The target is the Arf-GAP domain of human Arf-GAP with Rho-GAP domain, ANK repeat and PH domain-containing protein 2: QSIAETLSDYEVAEKIWFNESNRSCADCKAPDPDWASINLCVVICKKCAGQHRSLGPKDSKVRSLKMDASIWSNELIELFIVIGNKRANDFWAGNLQKDEELHMDSPVEKRKNFITQKYKEGKFRKTLLASLTKEE

The starting design is an 89-residue minibinder: SEEELRELKRKLRRSAKKLHRRIRRLEKSGDEDDDDLDESLKDMVELLEYLFSVPMPLADLKVIYRFHLIAPAVFGGLFEQDDRRRGRQ

Backbone model:
Amino acid sequence: QSIAETLSDYEVAEKIWFNESNRSCADCKAPDPDWASINLCVVICKKCAGQHRSLGPKDSKVRSLKMDASIWSNELIELFIVIGNKRANDFWAGNLQKDEELHMDSPVEKRKNFITQKYKEGKFRKTLLASLTKEE
Amino acid sequence: SEEELRELKRKLRRSAKKLHRRIRRLEKSGDEDDDDLDESLKDMVELLEYLFSVPMPLADLKVIYRFHLIAPAVFGGLFEQDDRRRGRQ
Repeated sequence: QSIAETLSDYEVAEKIWFNESNRSCADCKAPDPDWASINLCVVICKKCAGQHRSLGPKDSKVRSLKMDASIWSNELIELFIVIGNKRANDFWAGNLQKDEELHMDSPVEKRKNFITQKYKEGKFRKTLLASLTKEE
Repeated sequence: SEEELRELKRKLRRSAKKLHRRIRRLEKSGDEDDDDLDESLKDMVELLEYLFSVPMPLADLKVIYRFHLIAPAVFGGLFEQDDRRRGRQ
């Protein structure tokens, strides 16, 4: 057995999916997402990853859990396991209403608009001011 | 312990605020600097600052804190790969 392995490259997705919330796309809930936005700390499906790329790398740095395995250091993997889509969305989608949710079968126009609103405009995110009151 | 958790949260908040202010200063002075670098890291830092303020196990906070310390270096590598993909302007 030449496992000689680094667990690393083609097993990255399996490690990240240990956090149950990473088994559904952060944006549309599609199952088994195998893409991520590195700076937004969300695990996303291929369709949503396409719309994240259209935001540009200043707003979302998109990488594949499978095809970009070399960038997934142990530190980055551990971060994604610890945060998970649930904790990331407690921030990014903390003010998202049920009737505003994106679904996996939503049309591409709605998917594009939702992702722009969520991450570029920050429409649904929690404010940092309340969480920093002790520091004020 | 509760005291250890409180102390770690204080350290995390101070460190995150310091990094946040540094990023904002680089954005203001960055005629030659790479705005792409500063803006993408800003969103991650804002997320991590939020997470420092919510309840979670100490072990999880330690992971987030340790990554927050190395994030500029990690993103420096990712930014360099990203620049190669886009080509030179």

The target site combines a hydrophobic patch (C41, L79, V82, I83, F91), a loop around N39 and a basic edge (K58, K61, R63). Binder helices 2 and 3 lie against it. All structures and outcomes here are computed estimates, untested by experiment. Each step is compared with the baseline, the best design so far, and residues are the binder's unless marked as the target's.

Step 1. What do S40L in helix 2 and F79I in helix 3 do?

Prediction: The pair is expected to help and enters the baseline. L40 keeps serine's packing against target N39, K58 and K61 but loses a backbone hydrogen bond. I79 withdraws from target K61, while neighbouring L78 gains contact with target K61 and R63. Better packing along this edge may explain the gain.

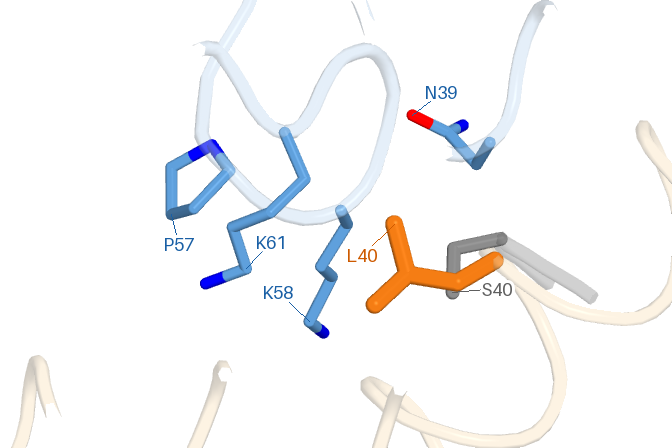
S40L beside target N39, P57, K58 and K61, with the old side chain gray, the new one orange and target residues blue. In every panel, a dashed line is a polar contact in that particular model; the text follows the consensus of the predictions, so the two can differ.

Step 2. How do I70N and F75Y in helix 3 fare?

Prediction: Modelled binding is reduced. N70 adds a hydrogen bond to target E75, and Y75 still rests on target I38 and N39. Both edits add polarity, and the cost of shedding water may outweigh the new bond.

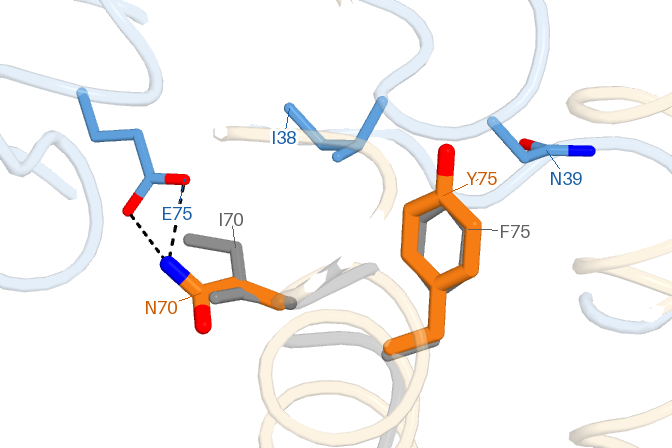
I70N and F75Y with target I38, N39 and E75.

Step 3. What about E39Y and S53R in helix 2?

Prediction: Computed binding is greatly reduced. E39 only grazes target K58, as S53 does target S131. With the bulkier replacements the binder cannot be placed reliably, so contacts cannot explain the loss.

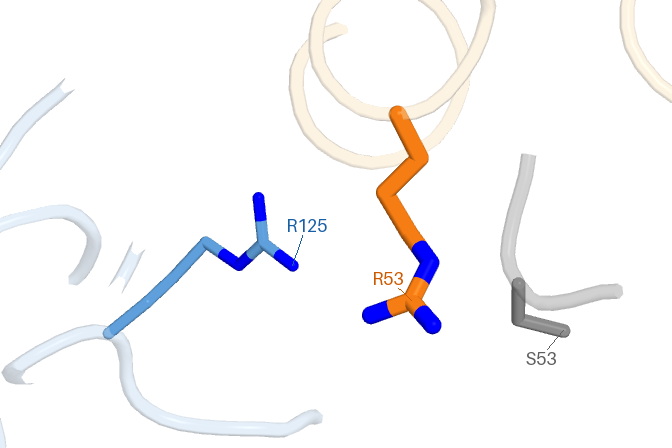
S53R near target R125, with the old binder laid onto the new pose.

Step 4. What if the reversal L40S accompanies F75Y?

Prediction: This is expected to hurt. S40 regains its backbone hydrogen bond to target N39 but leaves target K61. Y75 bonds to the backbone of target I38, while L78 loses its packing there. F75Y is shared with step 2, making it a suspect, though neither step isolates it.

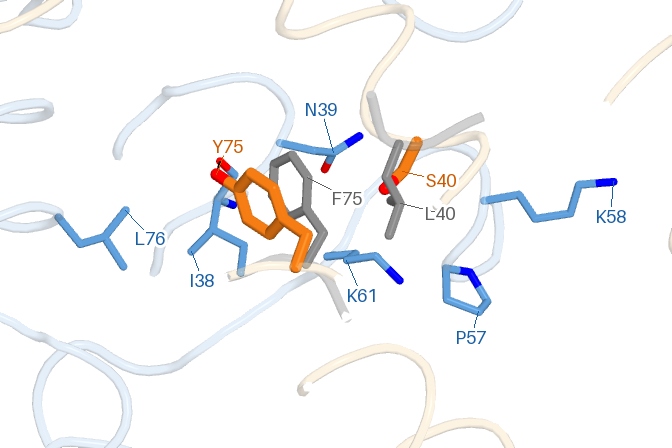
L40S and F75Y with target I38, N39, K58 and K61.

Step 5. What follows from D43S, M44L and S53N in helix 2?

Prediction: Modelled binding is essentially unchanged, so the baseline stays. The shorter S43 loosens contact with target L40 and W92, suggesting that aspartate's packing is dispensable. Positions 44 and 53 touch the target only lightly before and after.

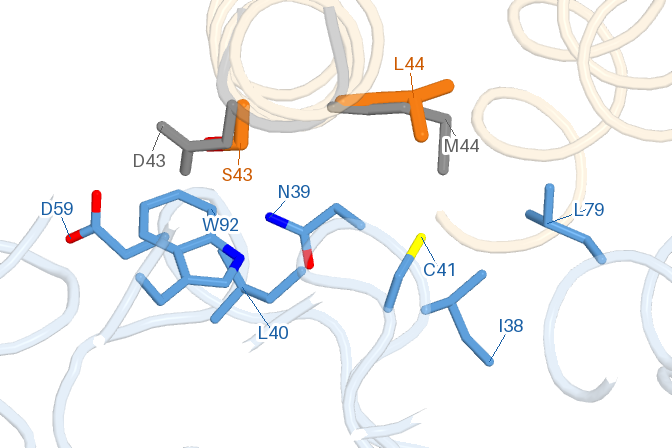
D43S and M44L with target N39, L40, C41 and W92.

Step 6. How do D35W, L47M and V63M compare?

Prediction: Computed binding stays level, and the edits are dropped. W35 makes no lasting contact. On the hydrophobic patch, the flexible methionines keep the old contacts, with M47 also reaching target A88 and M63 target L79, to no net benefit.

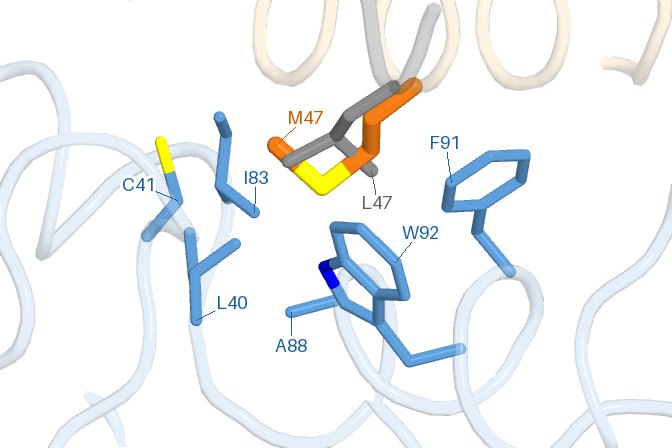
L47M among target C41, A88 and F91.

Step 7. What happens with L47F, S53N and the loop edit V54N?

Prediction: Together they are expected to hurt. F47 extends beyond leucine's contacts to target I83, R87 and A88, N53 meets target L132, and position 54 stays off the interface. L40 and D43 lose some packing, so the rigid ring may be crowding helix 2.

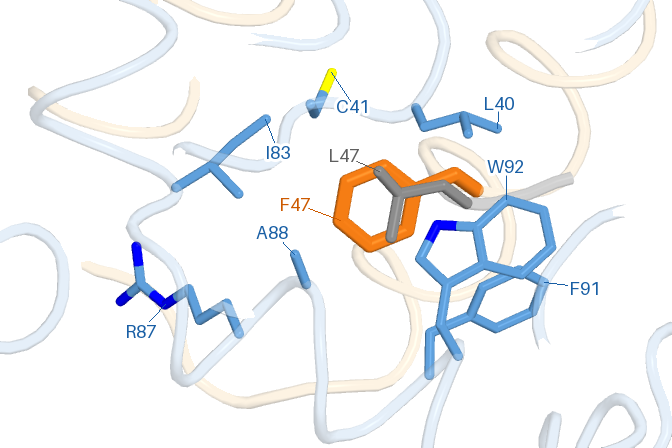
L47F among target C41, I83, R87, A88 and F91.

Step 8. What do R13K in helix 1 and M44N in helix 2 bring?

Prediction: Modelled binding is improved, and both are carried forward. Where methionine only brushes the target, N44 hydrogen-bonds to the backbone of target N39. K13 has no stable contact, so the short amide's fit to the loop is the likelier cause.

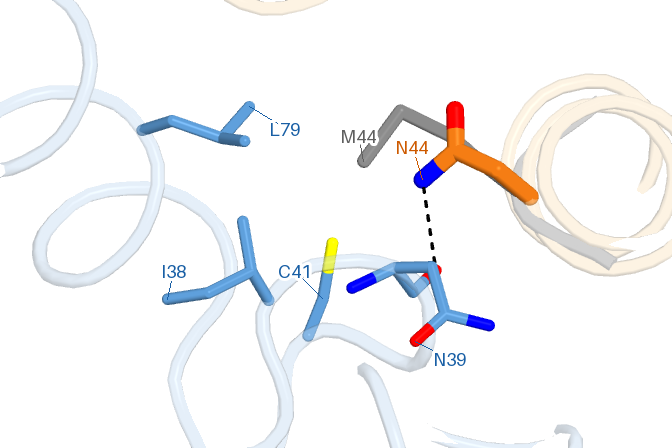
M44N with target I38, N39, C41 and L79.

Step 9. How does D43S fare alongside F75L?

Prediction: Computed binding is probably reduced. S43 trades packing on target L40 for a hydrogen bond to target N39, and removes a negative charge near target D59. L75 keeps the ring's partners, target I38 and N39, but L78 loses target K61. No clear cause emerges.

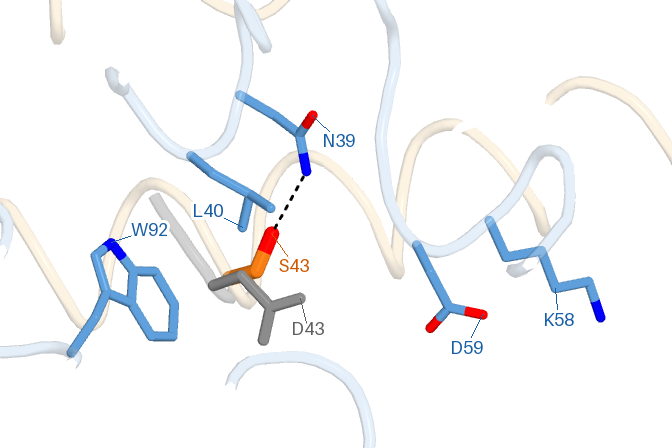
D43S with target N39, L40 and D59.

Step 10. And D43S alongside Y50F, also in helix 2?

Prediction: Modelled binding is about the same, and neither is kept. S43 again bonds to target N39. F50 sits against target D90, F91 and K126 just as tyrosine does, suggesting that the ring supplies this packing.

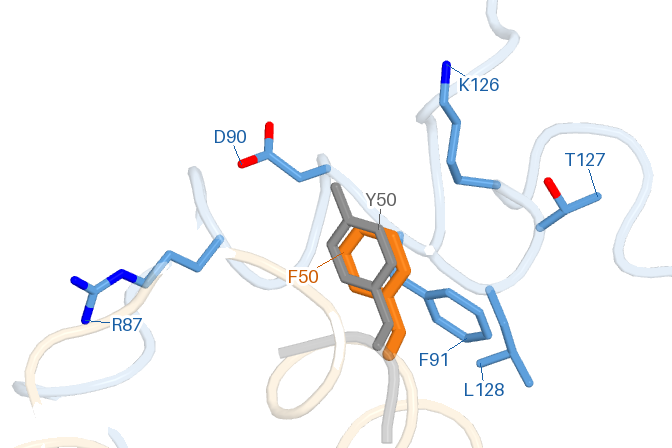
Y50F with target D90, F91 and K126.

Step 11. What if Y50F comes with G87R, near the binder's end?

Prediction: This pairing is expected to hurt. F50 retains the same partners, and position 87 has no lasting contact in either form. D35 loses its salt bridge to target K58, but the contacts at the edited positions leave the decline unexplained.

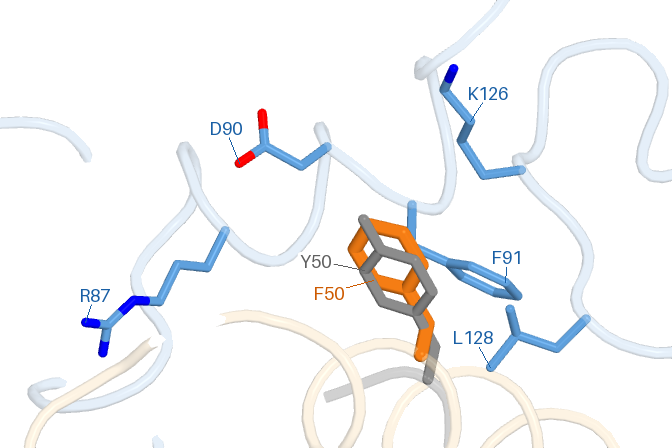
Y50F beside target R87, D90, F91, K126 and L128.

Step 12. What comes of D36Y, Q81W and D82Y?

Prediction: Computed binding is sharply reduced. Y36 still lies against target K58. In helix 3, W81 swaps a hydrogen bond to target R63 for packing on target S70 and I71, and Y82 forfeits salt bridges to target K61 and R63. Depriving the basic edge of polar partners is a plausible cause.

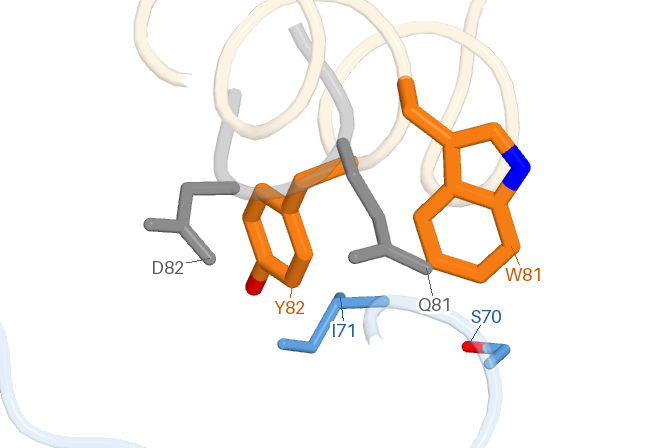
Q81W and D82Y with target S70 and I71, the old binder laid onto the new pose.

Step 13. What is the effect of L12F, E39G and M56V?

Prediction: They are expected to help and join the baseline. Position 12 in helix 1 stays off the interface, G39 eases away from target K58, and loop residue V56 from target R87. Meanwhile L40 gains a backbone-to-backbone hydrogen bond with target K58, and D36 reaches target P57. Trimming position 39 may let helix 2 settle closer.

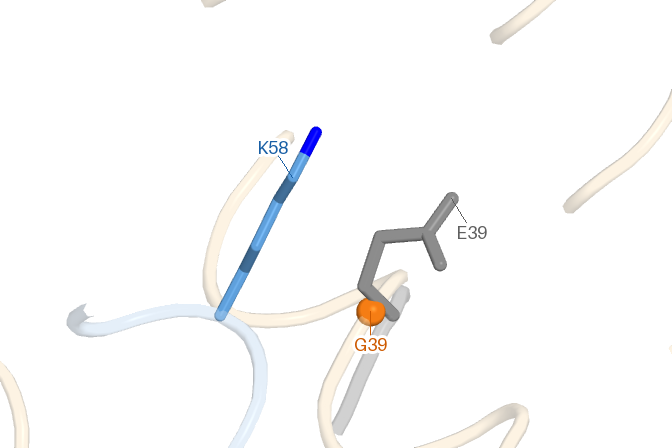
E39G beside target K58.

Step 14. How do D38A and D43S do together?

Prediction: Modelled binding is improved, and both are kept. Position 38 in helix 2 has no regular target partner, while S43 bonds to target N39 and removes the like charge near target D59. That seems favorable, yet D43S brings no net gain in earlier steps, so D38A or the altered baseline may matter.

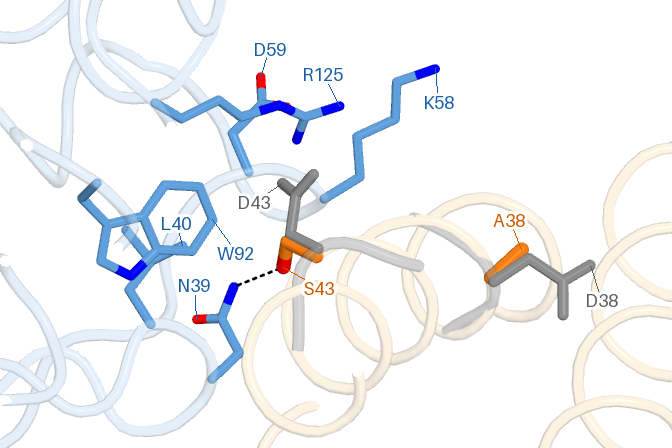
D38A and D43S with target N39, L40, K58 and D59.

Step 15. What about D36L and Q81E?

Prediction: Computed binding holds steady, and the baseline stands. L36 keeps aspartate's packing on target P57 and K58, and E81 turns a hydrogen bond with target R63 into a salt bridge. L40 loses its hold on target K58, perhaps offsetting that attraction.

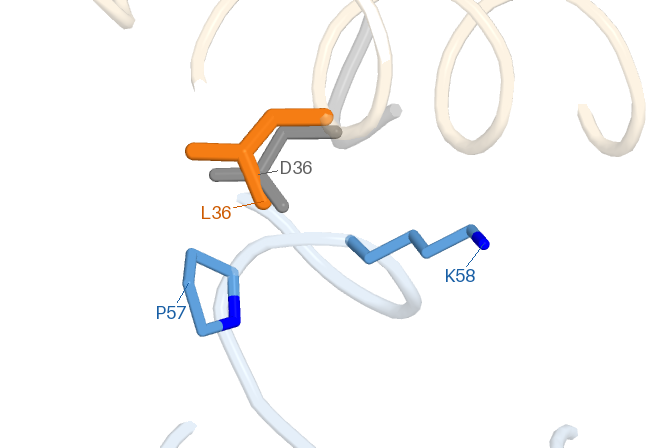
D36L with target P57 and K58.

Step 16. What do D35R and L40D do?

Prediction: Modelled binding is roughly unchanged, so neither is adopted. R35 gives up the salt bridge to target K58, while D40 forms one with target K61 in place of some of leucine's packing. The lysines seem to accept either charge pairing or nonpolar contact from position 40.

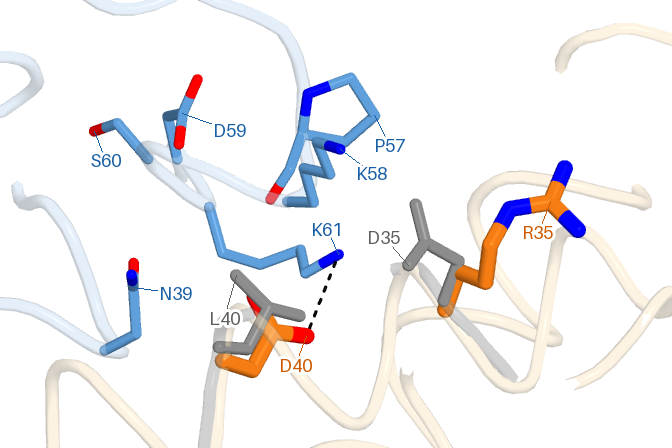
D35R and L40D with target N39, K58 and K61.

Step 17. How do S53I and F75L fare?

Prediction: They are expected to make little difference and are not kept. I53 loses serine's hydrogen bond to the backbone of target S131 and its nearby packing, which appear dispensable. L75 again preserves contact with target I38 and N39.

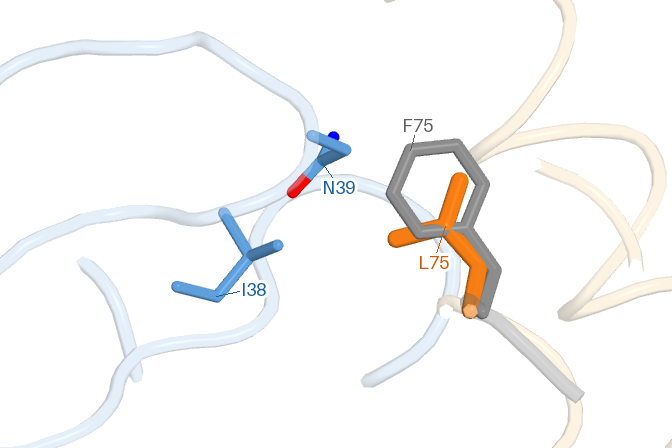
F75L with target I38 and N39.

The best design is the baseline from step 14, carrying L12F, R13K, D38A, E39G, S40L, D43S, M44N, M56V and F79I. Its interface is confidently modelled, and predicted binding is greatly improved over the start.

Its sequence is: SEEELRELKRKFKRSAKKLHRRIRRLEKSGDEDDDDLAGLLKSNVELLEYLFSVPVPLADLKVIYRFHLIAPAVFGGLIEQDDRRRGRQ

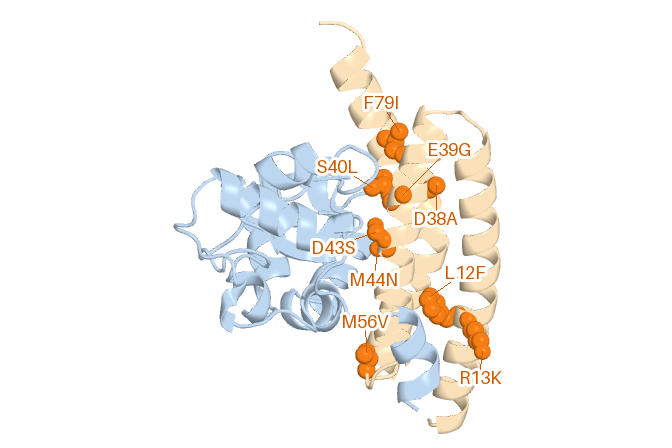
The final complex, with the target pale blue, the binder pale orange and side chains that differ from the start as orange spheres.

For this target, the predictions favor a nonpolar centre, with binder L47, Y50, L51, V63, I64 and F67 covering the hydrophobic patch. At the target's N39 loop they favor small hydrogen-bonding side chains at 43 and 44, flanked by F75, with leucine or possibly aspartate at 40 and little bulk at 39. The basic edge suits aspartate at 82 and glutamine or glutamate at 81, while binder E46 and D60 pair with target R125 and R87.

The predictions disfavor combinations that put aromatics at 81 and 82, phenylalanine at 47 or tyrosine at 75, as well as E39Y with S53R. Because the edits come in groups, each single-position preference remains an inference.